Mutating a nanobody against a conserved Sulfolobaceae protein

The site on this target, a conserved protein from Sulfolobaceae, poses a problem of mixed chemistry: its helices place aromatic and aliphatic side chains among amides and charges. A binder has to cover the greasy parts without stranding the polar ones.

Target sequence: MSLIDIMWKLVNYSIPLANDDFETYLTKDGTITEEGLNLWKDAIKAIREAYSKIDKGDKQSSFKLLSQALEKLNSIKSNKPLPPDAKVRFEEVKNNVSKAIELLKS

Starting nanobody (VHH): ELQLVESGGGLVQAGGSLTVSCAASGRGFSTYAVGWSRQAPGKERELVAVINSDGRALYADTVKGRFTISRDNAKNTLYLQMNSLKPEDTAMYYCAAFNTGDNPRAYWGQGTQVTVSG

Structure prediction before any mutation:
Amino acid sequence: MSLIDIMWKLVNYSIPLANDDFETYLTKDGTITEEGLNLWKDAIKAIREAYSKIDKGDKQSSFKLLSQALEKLNSIKSNKPLPPDAKVRFEEVKNNVSKAIELLKS
Amino acid sequence: ELQLVESGGGLVQAGGSLTVSCAASGRGFSTYAVGWSRQAPGKERELVAVINSDGRALYADTVKGRFTISRDNAKNTLYLQMNSLKPEDTAMYYCAAFNTGDNPRAYWGQGTQVTVSG
Repeated sequence: MSLIDIMWKLVNYSIPLANDDFETYLTKDGTITEEGLNLWKDAIKAIREAYSKIDKGDKQSSFKLLSQALEKLNSIKSNKPLPPDAKVRFEEVKNNVSKAIELLKS
Repeated sequence: ELQLVESGGGLVQAGGSLTVSCAASGRGFSTYAVGWSRQAPGKERELVAVINSDGRALYADTVKGRFTISRDNAKNTLYLQMNSLKPEDTAMYYCAAFNTGDNPRAYWGQGTQVTVSG
């Protein structure tokens, strides 16, 4: 998949799907703290902004934003194991962000 | 709040074609990314295709070249044309709408069954 395809999937599918986990049950049952939810919200905002910058050809801003987003995603701590489906969706977001960062290096 | 109702599923022979539809009711269909996921028995739900408000589409590799997603914003309807169907395409097909703004969310329909006999 191209960089624009990966970013499109992140914004239009991966994030909305995973955000439902964070907003619906992970924070409410204590699996993710309020700090973890804020990290998630900050990360997805940065990813959406990176998509806009890529669309405009601004690779440097995009790289910075995605690197910051990945750092935030990797900093989210869970108090108990993520449910399997939620873990798959969360890892998909992280993996696609990592792929986009690698494509921006090339 | 968007309500989604799938239709058009059924039994079809391998190599055949089928179109499934999703009727949306509620506000703002034209502003959502909308798509199809599927779930076979004993498997996790997987993305099939998604199309955003401006018509850009993304497909799972397993369906590329065989499936076509389209939307009609005037009719609040999403379509999936499935060609060259294989037994492994057998699944419950779910329509989904994705709010991609500041509070991203997913809305799901009840599903329509597609069974491919081969």

Every structure and every verdict on binding here comes from computation, not experiment. Numbering is sequential along each chain and follows no antibody scheme. Each step mutates the incumbent, the best binder so far.

Step 1. A33S/N52D changes a CDR1 alanine resting on target N12 and a CDR2 asparagine lying against target W8. This variant's predicted binding is stronger than that of the starting design, and it becomes the incumbent. Both residues keep their packing and add a hydrogen bond, S33 to target N12 and D52 to target W8. Either bond, or both, could explain the gain.

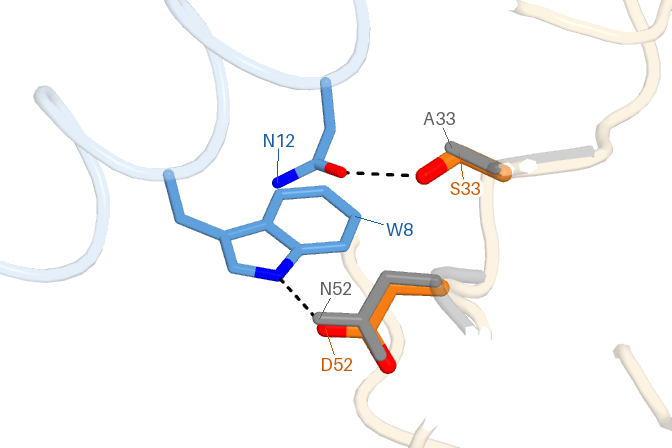
A33S/N52D with target W8 and N12, showing old side chains in gray, new ones in orange and target residues in blue. The close-ups each come from a single predicted structure, whose polar contacts are dashed; the description keeps to bonds found in a majority of the models.

Step 2. T100E replaces a CDR3 threonine that sits against target N12. With T100E, the modelled association seems to deteriorate, so T100 stays. The glutamate only grazes N12, while binder P104 loses target I15 and binder N103 meets target E23. The longer, charged side chain may shift the loop.

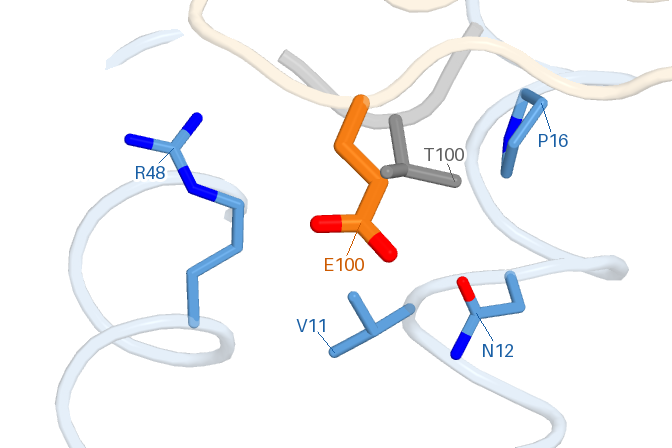
T100E with target V11, N12, P16 and R48.

Step 3. D52M/R56I alters two CDR2 residues packed against target W8: D52 also hydrogen-bonds to it, and R56 forms a salt bridge with target D5. The model expects binding to fall sharply, and the pair is dropped. No reliable bound arrangement emerges. Losing both polar partners is a plausible cause, though their effects cannot be separated.

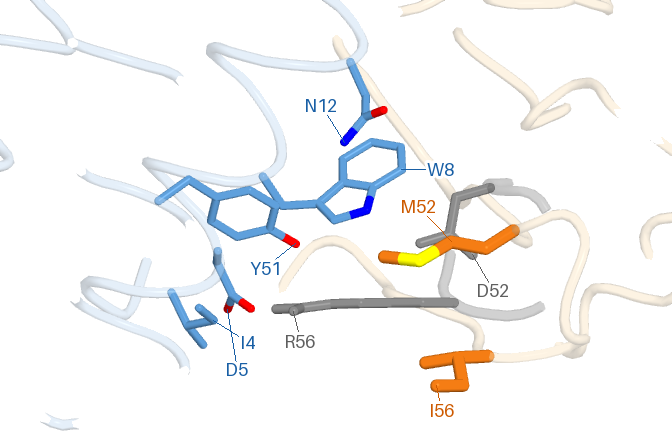
D52M/R56I with target I4, D5, W8, N12 and Y51.

Step 4. R105K exchanges a CDR3 arginine that, in this incumbent, only brushes target P16. The variant is predicted to bind about as well, and R105 is retained. Lysine brushes P16 too, and binder T100 gains contact with target V11. Keeping the positive charge may be why so little changes.

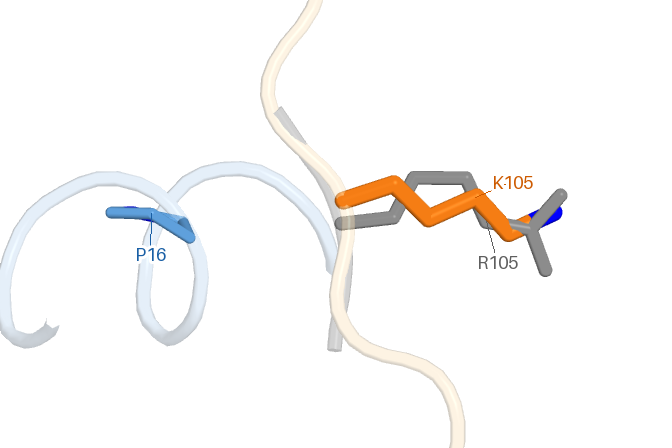
R105K with target P16.

Step 5. R56Y replaces the CDR2 arginine that pairs with target D5 and leans on target W8. The mutation yields a tighter predicted binder, which becomes the incumbent. Y56 hydrogen-bonds to D5 and still touches W8. Its ring probably suits the indole better than a flexible chain does, while preserving a polar link.

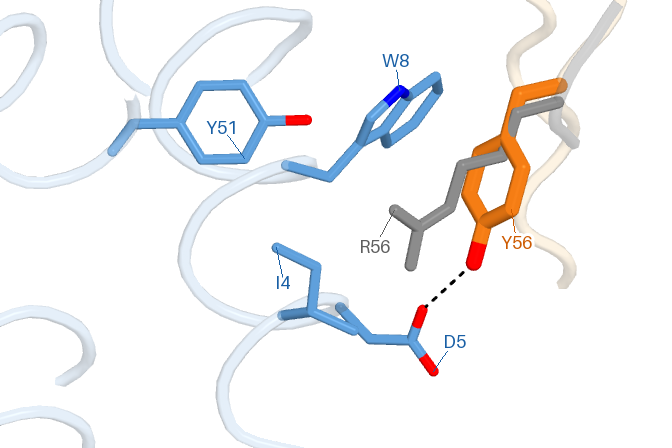
R56Y with target I4, D5, W8 and Y51.

Step 6. S33N enlarges the CDR1 serine that touches and hydrogen-bonds to target N12. Introducing it is expected to lower binding, so S33 stays. N33 keeps both interactions, and framework residues E44 and L47 gain contacts with target V88 and K9, respectively. These contacts do not explain the decline.

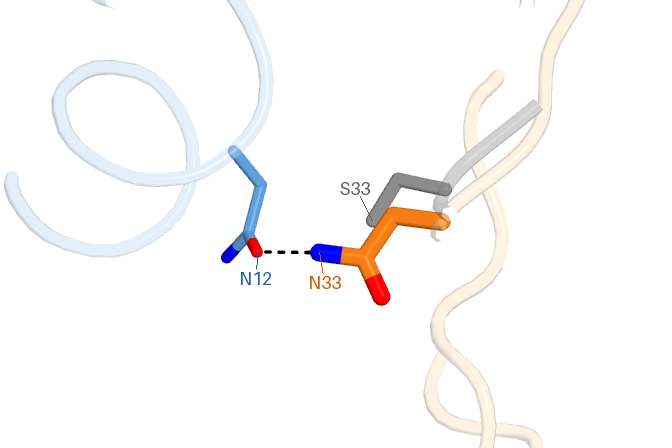
S33N with target N12.

Step 7. S33T/P104L changes that same partner of target N12 along with a CDR3 proline nestled among target I15, P16, N19 and I44. Computed binding is far weaker than the incumbent's, and neither mutation is kept. T33 retains the serine's contacts. L104 keeps a backbone hydrogen bond to N19 but packs against that residue alone. Binder T100 gains a backbone bond to target R48, while binder D102 loses its salt bridge to R48 and binder A106 leaves target L17. Loss of the proline's compact fit is a likely cause, but it is not tested alone.

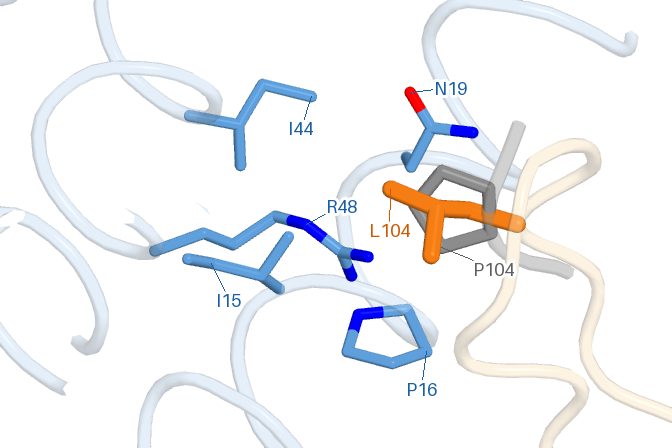
P104L with target I15, P16, N19, I44 and R48.

Step 8. R105I removes the CDR3 arginine, which in the current incumbent forms a salt bridge with target D20. With R105I, the modelled association seems to deteriorate greatly, and R105 remains. Isoleucine merely skims target P16, and binder A106 loses target L17. Since lysine is tolerated, positive charge near D20 probably matters.

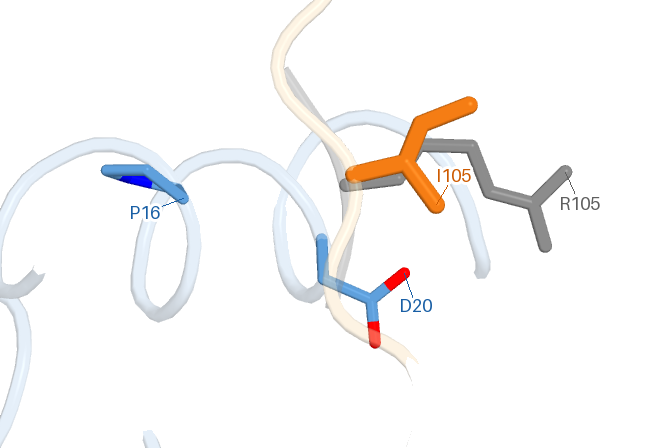
R105I with target P16 and D20.

Step 9. Y56R/L58D changes two CDR2 residues: the tyrosine contacting target D5 and W8, and a leucine spanning target D5, W8 and K9. The model expects binding to fall, and the incumbent stands. R56 bridges to D5 and touches W8, while D58 retains only W8. Binder T100 gains a backbone bond to target R48, and binder A106 loses target L17. Either mutation could be responsible.

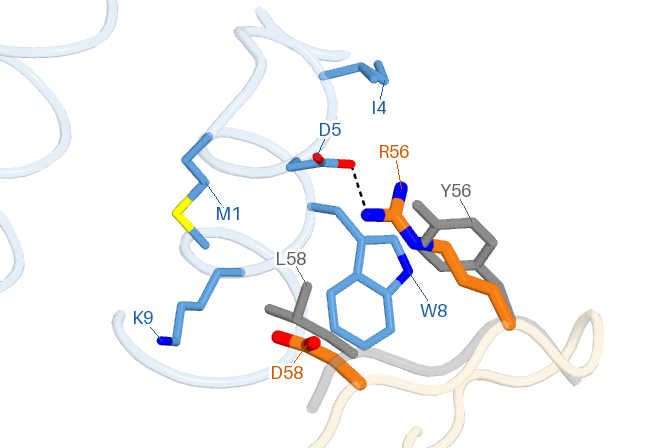
Y56R/L58D with target M1, I4, D5, W8 and K9.

Step 10. L58D alone replaces the leucine lying across target D5, W8 and K9. This variant is predicted to bind worse, so L58 stays. The aspartate again reaches only W8. It offers less nonpolar surface and may also be repelled by D5.

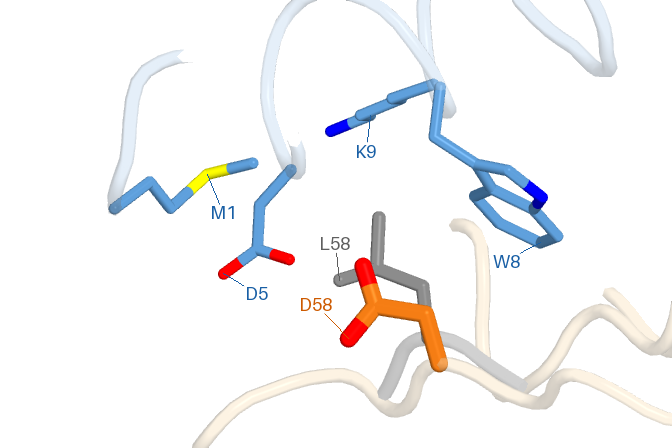
L58D with target M1, D5, W8 and K9.

Step 11. L58R/R105L changes the same leucine together with the arginine paired with target D20. The combination yields a much looser predicted binder and is discarded. The nanobody cannot be placed with confidence, so its new contacts are unknown. Losing the charge at 105 could suffice, as step 8 suggests, leaving the effect of L58R unresolved.

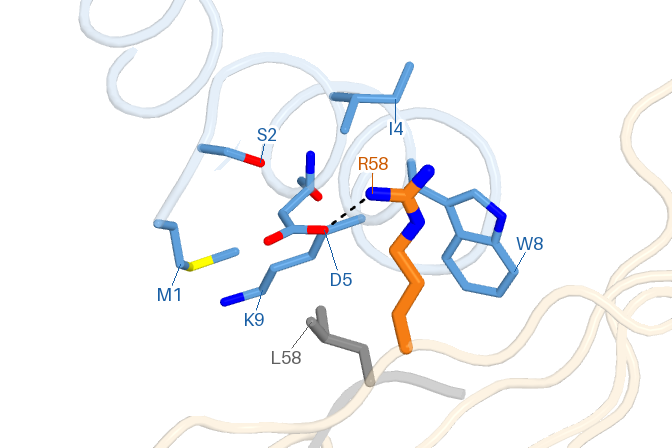
L58R with target M1, S2, I4, D5, W8 and K9.

Step 12. D52L replaces the CDR2 aspartate that touches and hydrogen-bonds to target W8. Introducing it is expected to lower binding severely, and D52 is kept. There is no dependable structure to inspect. Leucine branches as aspartate does but cannot accept a hydrogen bond, which suggests that this position needs polarity.

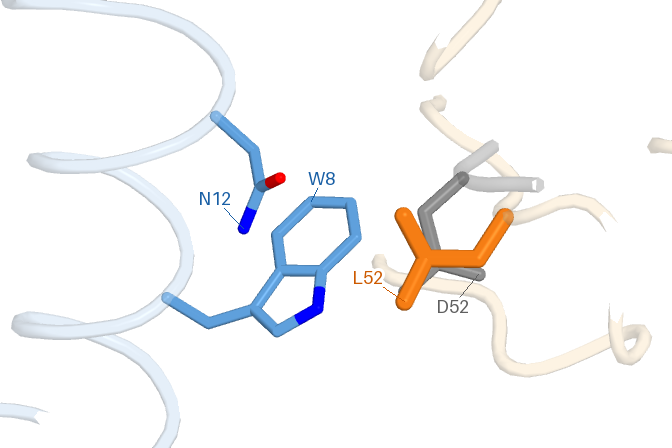
D52L with target W8 and N12.

Step 13. Y56D exchanges the tyrosine that hydrogen-bonds to target D5 and rests on target W8. Predicted binding is weaker than the incumbent's, so Y56 remains. D56 loses the bond and scarcely reaches W8. It is probably too short, and it brings a like charge toward D5.

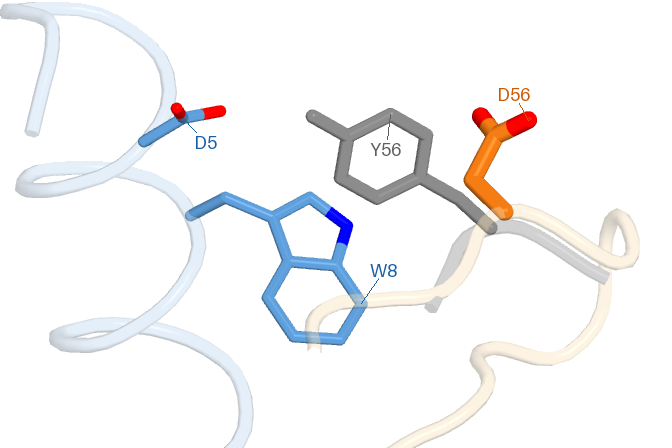
Y56D with target D5 and W8.

Step 14. F98Y adds a hydroxyl to the CDR3 ring that lies against target Y13 and P16. With F98Y, the modelled association seems to improve, and the variant becomes the incumbent. Y98 touches the same two residues with no new hydrogen bond evident, so the contacts leave the gain unexplained.

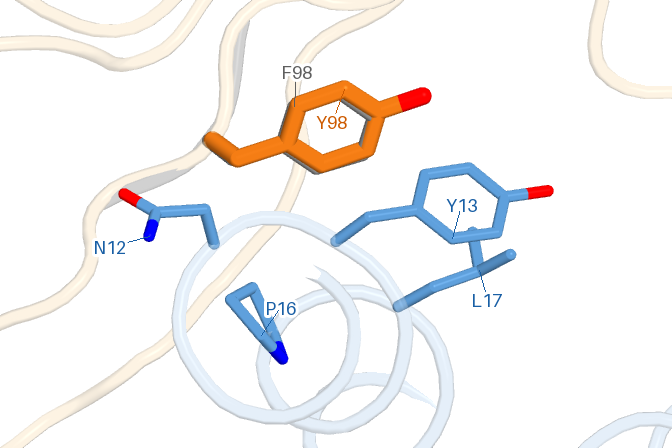
F98Y with target N12, Y13, P16 and L17.

Step 15. Y98R puts arginine in place of that ring on target Y13 and P16. The model expects binding to fall steeply, and Y98 stays. No trustworthy complex results. Phenylalanine and tyrosine both fit here, so the patch probably prefers an aromatic face to a flexible cation.

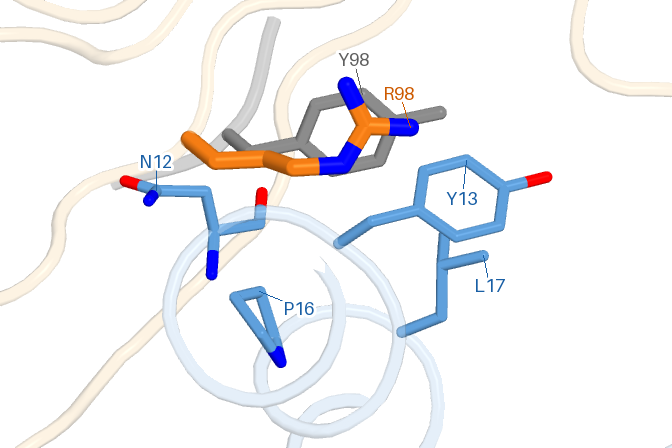
Y98R with target N12, Y13, P16 and L17.

Step 16. Y56R restores the original residue where tyrosine contacts target D5 and W8. The variant is computed to bind worse, and the incumbent is unchanged. R56 regains its salt bridge to D5 and still meets W8. As in step 5, aromatic packing plus a hydrogen bond appears to outweigh the charge pair.

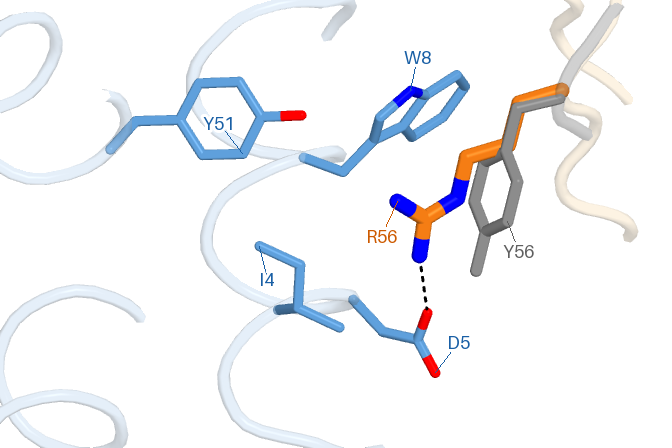
Y56R with target I4, D5, W8 and Y51.

Step 17. D52S shortens the aspartate hydrogen-bonded to target W8. It yields a far looser predicted binder and is not kept. S52 still touches W8, but the bond is gone. Polarity alone seems insufficient, and the aspartate's reach or charge is probably needed too.

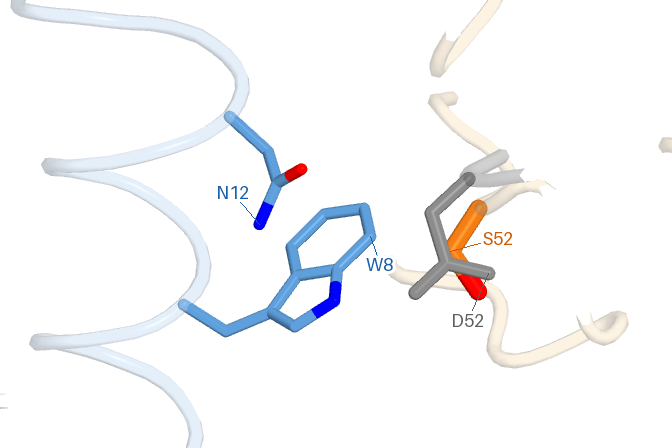
D52S with target W8 and N12.

The best design overall carries A33S/N52D/R56Y/F98Y. It is predicted to bind far better than the start, with moderate confidence in the modelled interface.

Final sequence: ELQLVESGGGLVQAGGSLTVSCAASGRGFSTYSVGWSRQAPGKERELVAVIDSDGYALYADTVKGRFTISRDNAKNTLYLQMNSLKPEDTAMYYCAAYNTGDNPRAYWGQGTQVTVSG

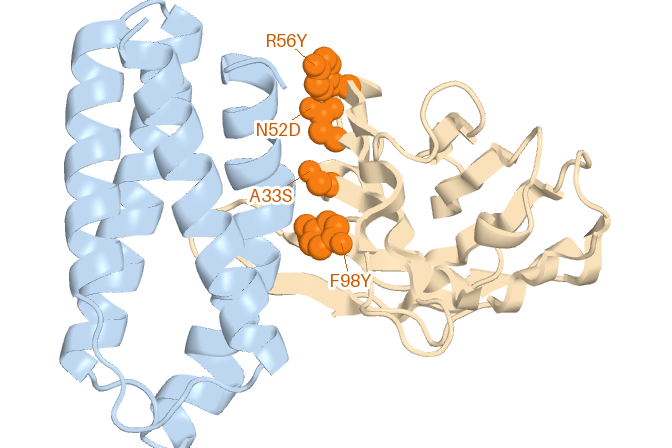
The final complex, with the target in pale blue, the binder in pale orange and the side chains that differ from the start as orange spheres.

The predictions favor a binder that surrounds target W8 with CDR2 and supplies well-placed hydrogen bonds. That means aspartate at 52 to bond with the indole, tyrosine at 56 to pack against it while reaching target D5, and leucine at 58 to span target D5, W8 and K9. Beside target N12, they favor small polar residues: serine at 33 and threonine at 100.

In CDR3, they favor an aromatic residue at 98, preferably tyrosine, over target Y13 and P16, and probably proline at 104 against target I15, P16 and N19. Position 105 does best with a positive charge, although its salt bridge to target D20 comes and goes and is absent from the final model. Binder L47, V50, A106 and W108 add packing, and the G101 backbone bonds to target R48, but these positions are untested.

The predictions argue against acidic residues at 56, 58 or 100, asparagine at 33, arginine at 98, aliphatic residues at 105, and replacements at 52 that give up the hydrogen bond to target W8.